Student: The target is a copper chaperone from Pseudomonadota, with this sequence: MSETLNLKVEGMTCGHCAKAVTGAIQALDSEARVQVDLAAGTVSIEGRVSEQDAVRAITDSGYTVTGAA

The starting antibody Fv is: VH: EVQLQQSGAELVRPGASVKLSCTTSGFSITDFFIHWVKQRPEQGLEWIGRLNPFDGETKYDPKFQGKATITVDTSSNTAYLHLSSLTSEDTAVYYCDGYYPGYRLEYWGPGTSVTVSS VL: DIVMTQSPSSLTVTTGEKVTMTCKSSQSLVYKYYNFNFLTWYQQKPGQSPKLLIYWADTRYSGVPDRFTGSGSGTDFTLSISGVQAEDLAVYYCQNHGPKLFTFGAGTKLELK

Computed backbone of the complex, before any changes:
């Protein structure tokens, strides 16, 4: 799935985490579809956001991206 | 074109509290991280704290824990800095600084002068 | 706690010269998984609010002239101004820009002549 980013993310410990990650990504691409799996510690992003920009946005929200999933 | 507007100068007595405001003009404050920065006369910049617009979380420099509280009212496009138990060390200009994710947009307010005088 | 140390505290140069100033962090600012750095540079002209120049250590903010260059990684960072102009009279601040703390350095004052 070259059009979908899948990222491993640490530090997402509460329900507000999904909202924060989703909001930050959609600020970069309002059409992005974001799925956050808190149990797996993963974020799936379908849209026009580059991996670098996604990583930086998630990191600005206070979470750690440890790699591609 | 687009600016942050800040409330007017404050002259207050020791022990009082003050609430400073920062209002967007020409854009919505939604999606902006809001920082507050202190600058004492002829001194450098000191970071006070930041509000994350997406989850409402705030973070503060340890020196300002218990001194400063940052809030936002998105319906009025206004962020606030509340300073309590004022002393002469609180005499400074207080700036708001807003930035959008990815540094796509970044704006500073003009600053609000607070003078704490007995 | 993080300490940001800027040097020199002031510089005097003539227009057209190259200026280099440094910023040192007590902790690494590199994001080790993707190799970018949590460092911003600001310009504050006399009587004005600060303005963003550089973010992520090496990326110019929109509208910032090419003569401003940020570099460095980890704990050691540099702001260079090639061909200094009269309008560059200012204090320049570095800041650790997240993700947890946002500490400023003490500033480097640029004086002309």
């Amino acid at each position: 799935m070259s059009e979908t980013l899948n990222l491993k993310v640490e530090g997402m410990t509460c329900g507000h985490c999904a909202k924060a990650v989703t909001g930050a990504i959609q600020a970069l691409d309002s059409e992005a579809r974001v799925q956050v799996d808190l149990a797996a510690g993963t974020v799936s992003i379908e849209g026009r956001v580059s991996e670098q920009d996604a990583v930086r946005a998630i990191t600005d929200s206070g979470y750690t991206v440890t790699g591609a999933a | 074109e687009v600016q942050l507007q800040q409330s007017g100068a404050e002259l207050v007595r020791p022990g009082a509290s003050v609430k400073l405001s920062c209002t967007t003009s020409g854009f919505s404050i939604t999606d902006f991280f809001i920082h507050w920065v202190k600058q004492r006369p002829e001194q450098g910049l000191e970071w006070i704290g930041r509000l994350n617009p997406f989850d409402g979380e705030t973070k503060y420099d340890p020196k300002f824990q218990g001194k400063a509280t940052i809030t936002v009212d998105t319906s009025s496009n206004t962020a606030y800095l509340h300073l309590s138990s004022l002393t002469s060390e609180d005499t400074a200009v207080y700036y708001c600084d807003g930035y959008y994710p990815g540094y796509r947009l970044e704006y500073w307010g003009p600053g609000t002068s607070v003078t704490v005088s007995s | 706690d993080i300490v940001m140390t800027q040097s020199p505290s002031s510089l005097t140069v003539t227009t057209g010269e190259k200026v280099t100033m440094t910023c040192k962090s007590s902790q690494s600012l590199v994001y080790k998984y993707y190799n970018f750095n949590f460092l911003t540079w600001y310009q504050q002209k006399p009587g004005q609010s600060p303005k963003l120049l550089i973010y992520w250590a090496d990326t110019r903010y929109s509208g910032v002239p090419d003569r401003f260059t940020g570099s460095g990684s980890g704990t050691d960072f540099t702001l260079s101004i090639s061909g200094v102009q009269a309008e560059d009279l200012a204090v320049y601040y570095c800041q650790n820009h997240g993700p947890k703390l946002f500490t400023f350095g003490a500033g480097t004052k640029l004086e002309l002549k």

Tutor: Every structure and binding effect here comes from computation rather than measurement.

Student: Numbering each chain sequentially, the first mutant has heavy F54V, heavy R104K and light Y34F. How does it fare?

Tutor: Predicted binding is much weaker, so the start remains the working design. Originally, heavy F54 in CDR-H2 covers the target's helical A20, G23, A24 and A27. Heavy R104 in CDR-H3 hydrogen-bonds to the backbone of target L28, and light Y34 in CDR-L1 to target E51. The edits shrink a ring and remove hydrogen-bonding groups, but with no reliable pose, I can't apportion the damage.

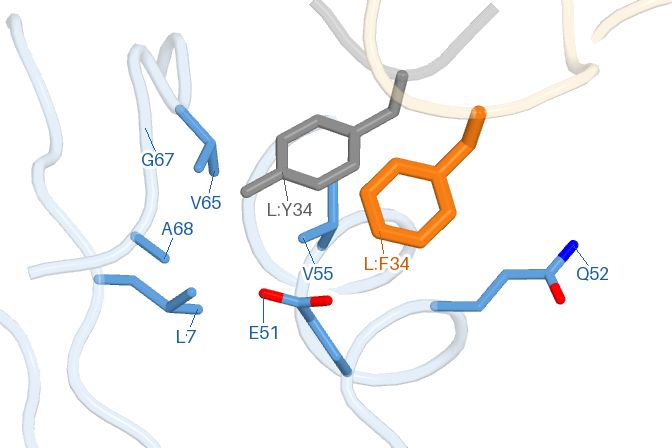
Light Y34F near target E51, V55 and V65, with the old side chain gray, the new one orange and target residues blue. In every panel, a dashed line is a polar contact in that particular model; the text follows the consensus of the predictions, so the two can differ.

Student: What about heavy G102L with light Y34Q and F38I?

Tutor: Predicted affinity is higher, and this becomes the working design. In CDR-H3, heavy G102 only grazes target L28, whereas leucine nestles against L28, D53, R56 and A57, plausibly filling empty space. Light Q34 lies against target Q52 and V55, while light Y33 takes over the hydrogen bond to E51. Light I38 mostly loses phenylalanine's contact with target T59. The leucine is an appealing explanation, but the edits share the credit.

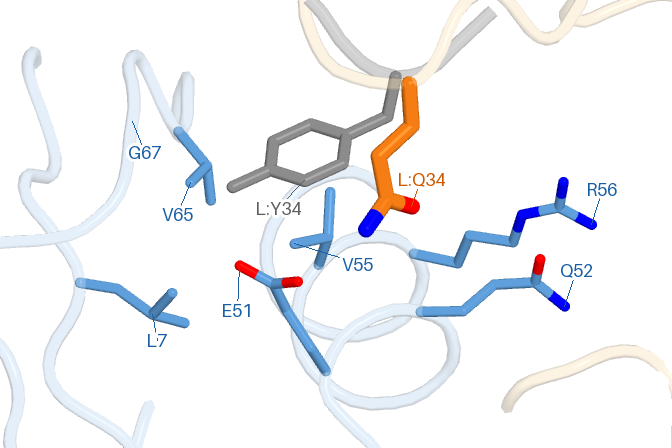
Light Y34Q beside target E51, Q52 and V55.

Student: And adding heavy Y100L, heavy L105Y and light F36I?

Tutor: That is expected to be a much weaker binder. Heavy Y100, in CDR-H3, rests on target A27 and hydrogen-bonds to its backbone; leucine does neither. Light 36, in CDR-L1, trades target R56 for V55, and heavy 105 has no lasting contact either way. Losing the two rings may be what hurts.

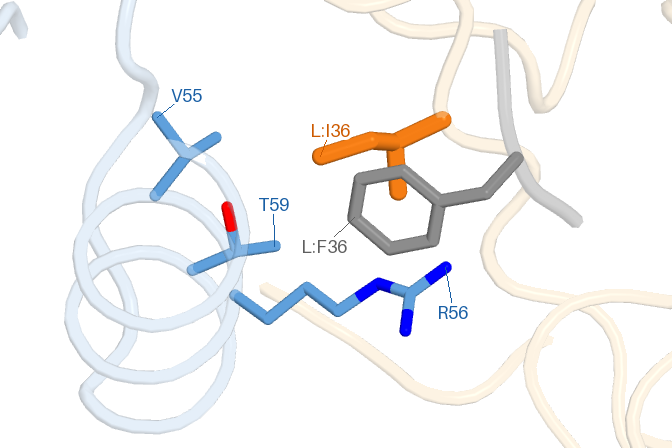
Light F36I with target V55, R56 and T59.

Student: How do heavy D31Y and R104H do?

Tutor: Together they are predicted to be strongly deleterious. In the working design, heavy D31 in CDR-H1 touches target A27, and heavy R104 touches L28. Tyrosine adds bulk and histidine lacks arginine's reach, but the mutant has no trustworthy placement to show which matters.

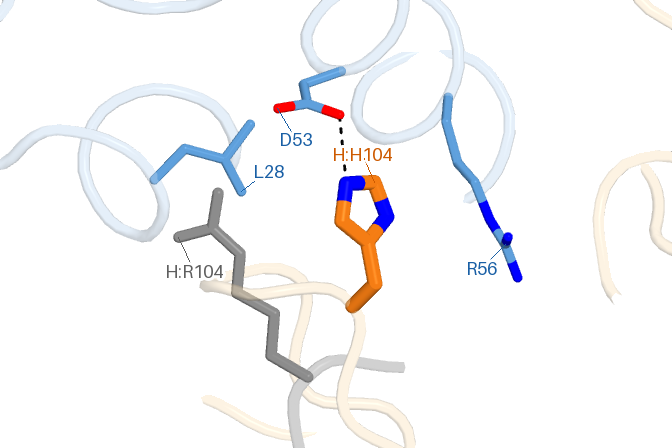
Heavy R104H near target L28, D53 and R56.

Student: Suppose we take heavy R50H and Y100V.

Tutor: Predicted binding is weaker. Heavy R50, in CDR-H2, donates a hydrogen bond to the backbone of target D60, and heavy Y100 to that of A27. Neither shorter replacement stays in touch with the target. Heavy Y99 and L102 gain hydrogen bonds to D60, apparently without making up the loss.

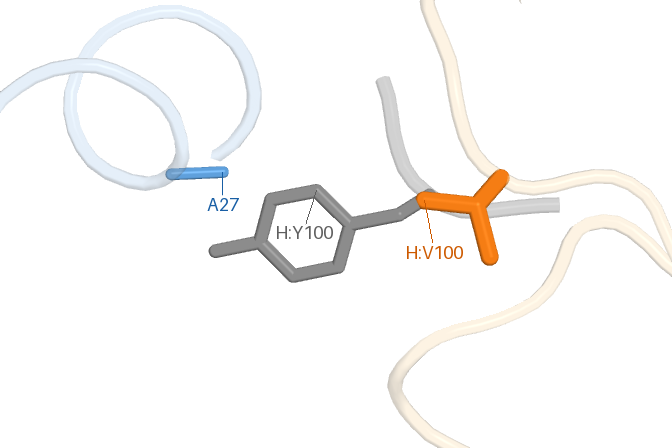
Heavy Y100V next to target A27.

Student: What does light Q34K do alone?

Tutor: It lowers predicted affinity. Lysine forms a salt bridge with target E51 but gives up glutamine's contacts with Q52 and V55. An exposed salt bridge often earns little, because both charges are already well solvated, so the lost packing may count for more.

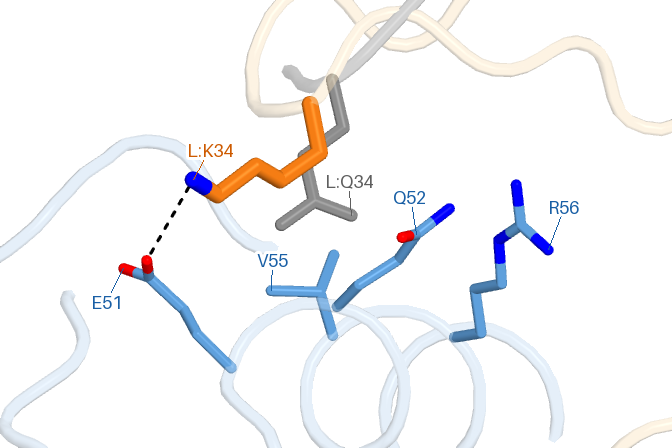
Light Q34K among target E51, Q52, V55 and R56.

Student: And heavy P101F?

Tutor: Predicted binding is far weaker, and no convincing complex emerges. Heavy P101 only brushes target A27 and L28, so its contacts don't explain this. Proline may hold CDR-H3 in shape, or phenylalanine may simply not fit.

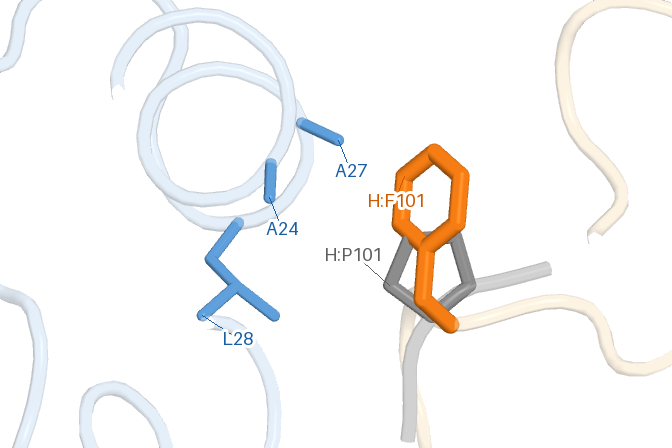
Heavy P101F near target A24, A27 and L28.

Student: What happens with light F36I and W56Y?

Tutor: The pair is predicted to be highly deleterious. Both positions, in CDR-L1 and CDR-L2, touch target R56 before and after. Broad aromatic faces suit arginine's flat, charged end, so smaller side chains may hold it less well. Heavy L102 also loses target A57, suggesting a shifted fit.

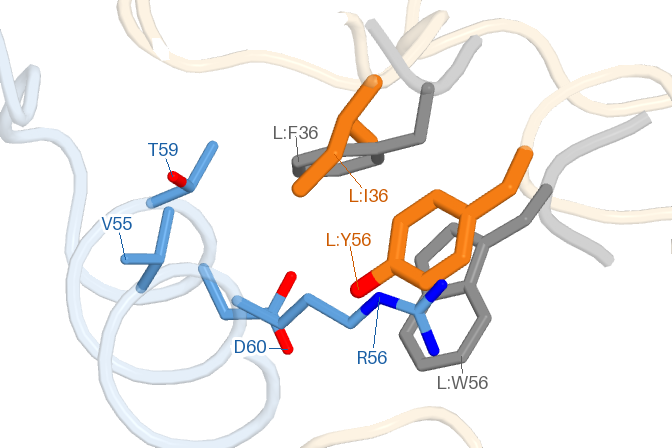
Light F36I and W56Y around target R56, with V55, T59 and D60.

Student: Take heavy N52L, Y100F and R104S.

Tutor: Predicted affinity is much lower, with no dependable pose. Heavy N52, in CDR-H2, just skims target S61. Phenylalanine at heavy 100 lacks the hydroxyl for bonding to target A27, and serine at heavy 104 is probably too short to reach L28. Any of these edits could be responsible.

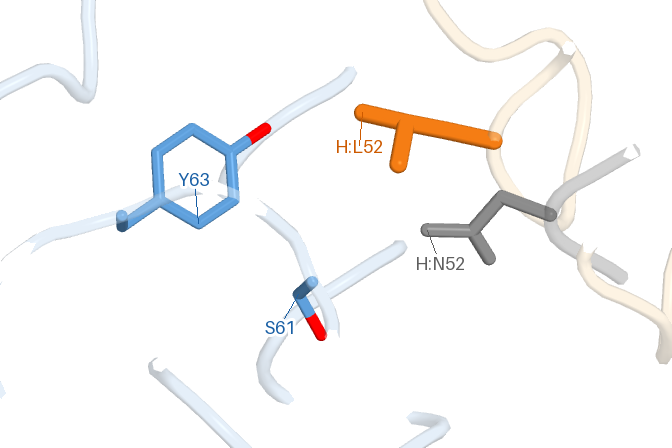
Heavy N52L near target S61 and Y63.

Student: How about light Y31N with F36Y?

Tutor: This is expected to be a stronger binder, and it becomes the working design. Light Y31, in CDR-L1, lies across target V55, T59 and T64 and hydrogen-bonds to T59 and the V65 backbone. Asparagine makes only faint contact there. Light Y36 keeps target R56 and supplies its own hydrogen bond to T59. With contacts lost overall, the gain isn't readily explained.

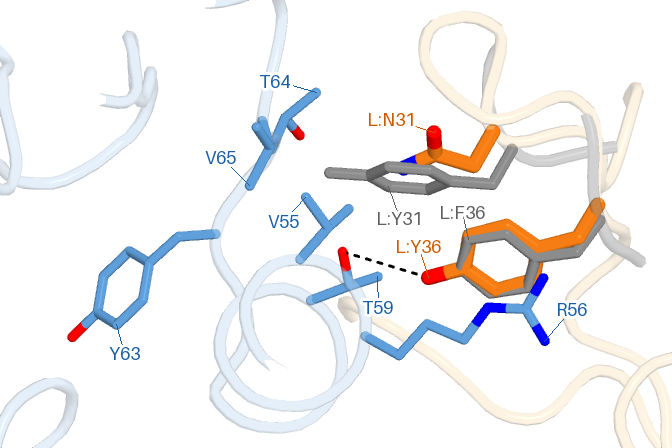
Light Y31N and F36Y facing target V55, R56, T59, T64 and V65.

Student: From there, heavy F54Y and light Y36L?

Tutor: Binding is predicted to be much weaker. Heavy Y54 covers the same target A20, G23, A24 and A27 as phenylalanine, but brings a hydroxyl to a nonpolar patch. Light L36 still meets target R56, though without a ring or the bond to T59. Either change could be costly.

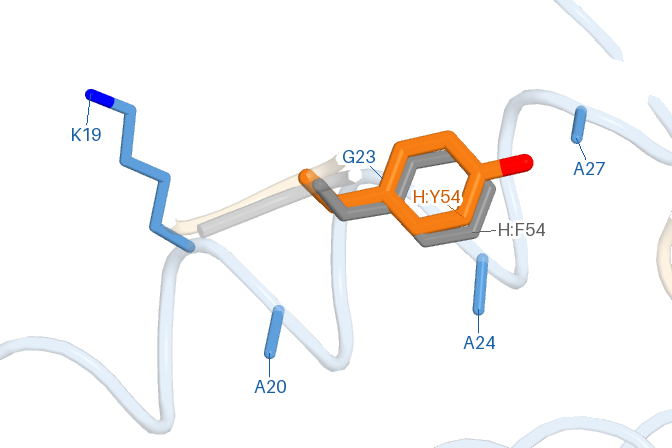
Heavy F54Y over target A20, G23, A24 and A27.

Student: What of heavy F54G and light Y33S?

Tutor: The mutant is expected to be a far weaker binder, and its position on the target is uncertain. Glycine removes the heavy ring from the helical patch. Light Y33, in CDR-L1, hydrogen-bonds to target E51 and spans V55 and the strand residues V65, T66 and G67, more than serine could cover. Two broad contacts probably disappear at once.

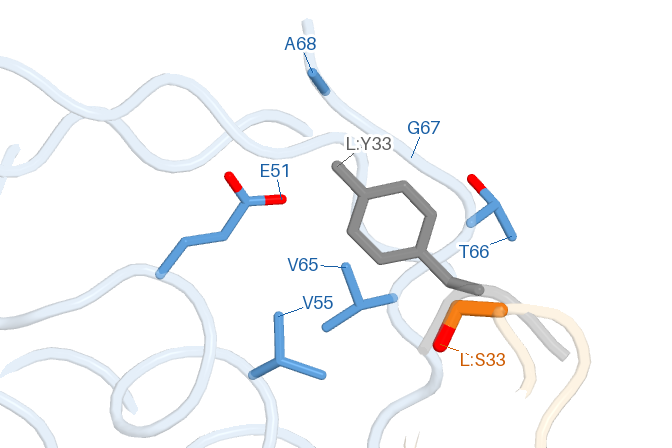
Light Y33S beside target E51, V55, V65, T66 and G67.

Student: And light Y36F, restoring the original residue?

Tutor: That is predicted to be beneficial, and the working design takes it on. The hydrogen bond to target T59 goes, but phenylalanine sits against V55, R56 and T59, while light N31 gains a hydrogen bond to the V65 backbone. Nonpolar packing seems to suit this spot better than a hydroxyl. Since this design differs from the earlier F36 working design only by light Y31N, that edit is favored in its own right.

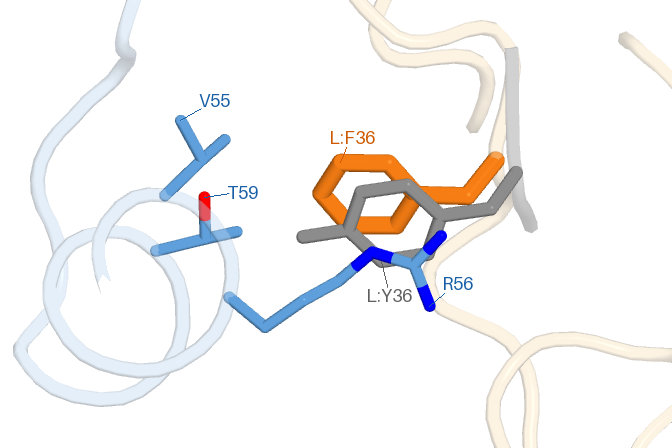
Light Y36F against target V55, R56 and T59.

Student: What do heavy L102G and Y103D give?

Tutor: Much lower predicted affinity. Glycine keeps the backbone hydrogen bond to target D60 but loses all of leucine's contacts with L28, D53, R56 and A57. Heavy 103 hardly engages the target as either residue, although aspartate adds a negative charge near an acidic surface. The result fits an important role for leucine without isolating it.

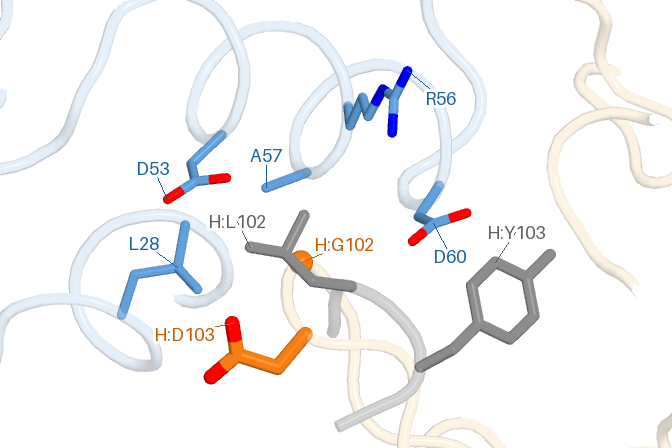
Heavy L102G and Y103D near target L28, D53, R56, A57 and D60.

Student: What about heavy D55F by itself?

Tutor: It is predicted to be strongly deleterious. Heavy D55, in CDR-H2, hydrogen-bonds to target H16 and touches A20. Phenylalanine still meets H16 but loses the bond and the A20 contact, and heavy E57 loses H16 too. This histidine seems to prefer a small polar partner.

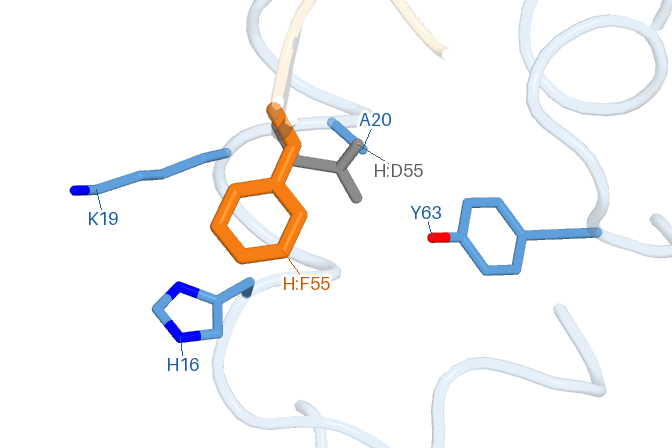
Heavy D55F beside target H16, K19 and A20.

Student: How does heavy F33H fare with light N31F and F36S?

Tutor: Predicted binding is far weaker, and the model settles on no credible pose. Heavy F33, in CDR-H1, rests on target D60 and S61, and histidine is smaller and more polar. Light F31 has no side-chain amide to bond to target V65, and light S36 has no ring to cover V55, R56 and T59. Their effects can't be separated.

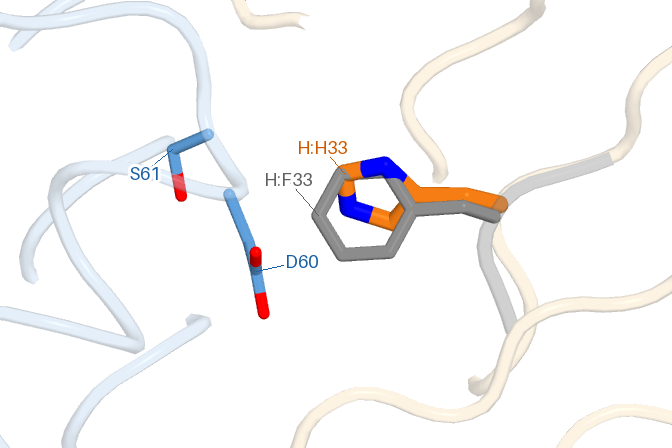
Heavy F33H with target D60 and S61, the mutant overlaid on the working design's pose.

Student: And heavy F54L with Y103L?

Tutor: Predicted affinity is much lower. Heavy L54 touches target K19 in place of the A20, G23, A24 and A27 patch, and heavy D55 loses its bond to H16. Heavy 103 only grazes target D60 before and after. I suspect leucine can't seat CDR-H2 as the flat ring does, though the other edit may contribute.

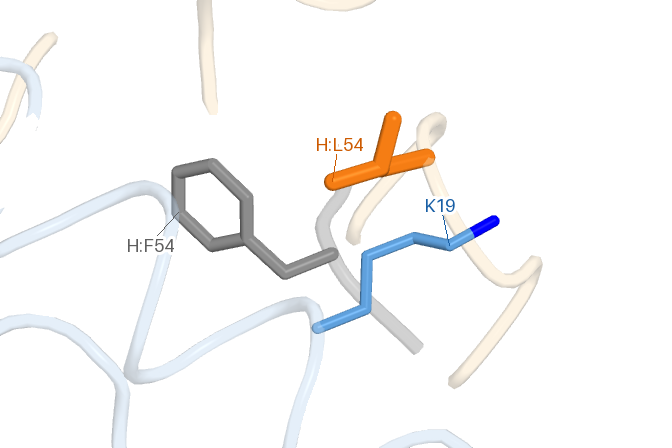
Heavy F54L near target K19, the old binder overlaid on the new pose.

Student: Which design comes out best?

Tutor: The one carrying heavy G102L and light Y31N, Y34Q and F38I. Its predicted binding is far stronger than the start's, with a confidently modelled interface: VH: EVQLQQSGAELVRPGASVKLSCTTSGFSITDFFIHWVKQRPEQGLEWIGRLNPFDGETKYDPKFQGKATITVDTSSNTAYLHLSSLTSEDTAVYYCDGYYPLYRLEYWGPGTSVTVSS VL: DIVMTQSPSSLTVTTGEKVTMTCKSSQSLVNKYQNFNILTWYQQKPGQSPKLLIYWADTRYSGVPDRFTGSGSGTDFTLSISGVQAEDLAVYYCQNHGPKLFTFGAGTKLELK

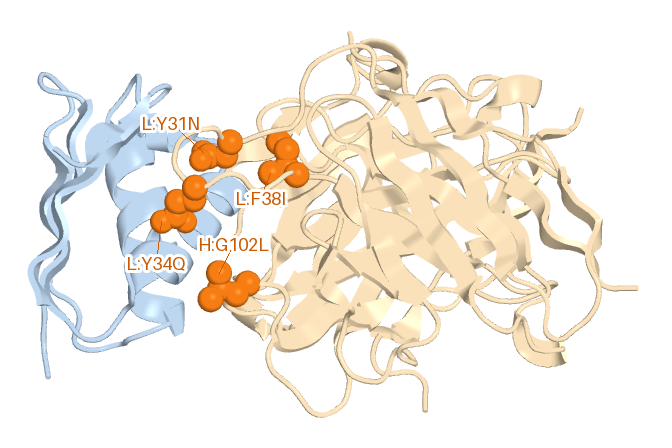
The whole final complex, target pale blue and binder pale orange, with side chains that differ from the start as orange spheres.

Student: So what does this target want from a binder?

Tutor: The predictions favor nonpolar packing on its helices, edged by hydrogen bonds. On the heavy chain, that means phenylalanine at 54 over target A20 to A27, and leucine at 102 between L28 and R56. Heavy D55, Y100 and R50 supply bonds to target H16 and the A27 and D60 backbones, with heavy F33 and R104 adding contact. On the light chain, F36 and W56 offer aromatic faces to target R56, Y33 reaches E51 and the strand, and small N31 bonds to the V65 backbone.

Single edits argue against phenylalanine at heavy 55 or 101, lysine at light 34 and tyrosine at light 36. Shrinking the interface rings also looks unfavorable, light 31 and the Q34 and I38 combination aside, though that evidence comes from combined edits. An added salt bridge or hydrogen bond is no guarantee of stronger predicted binding when it costs packing.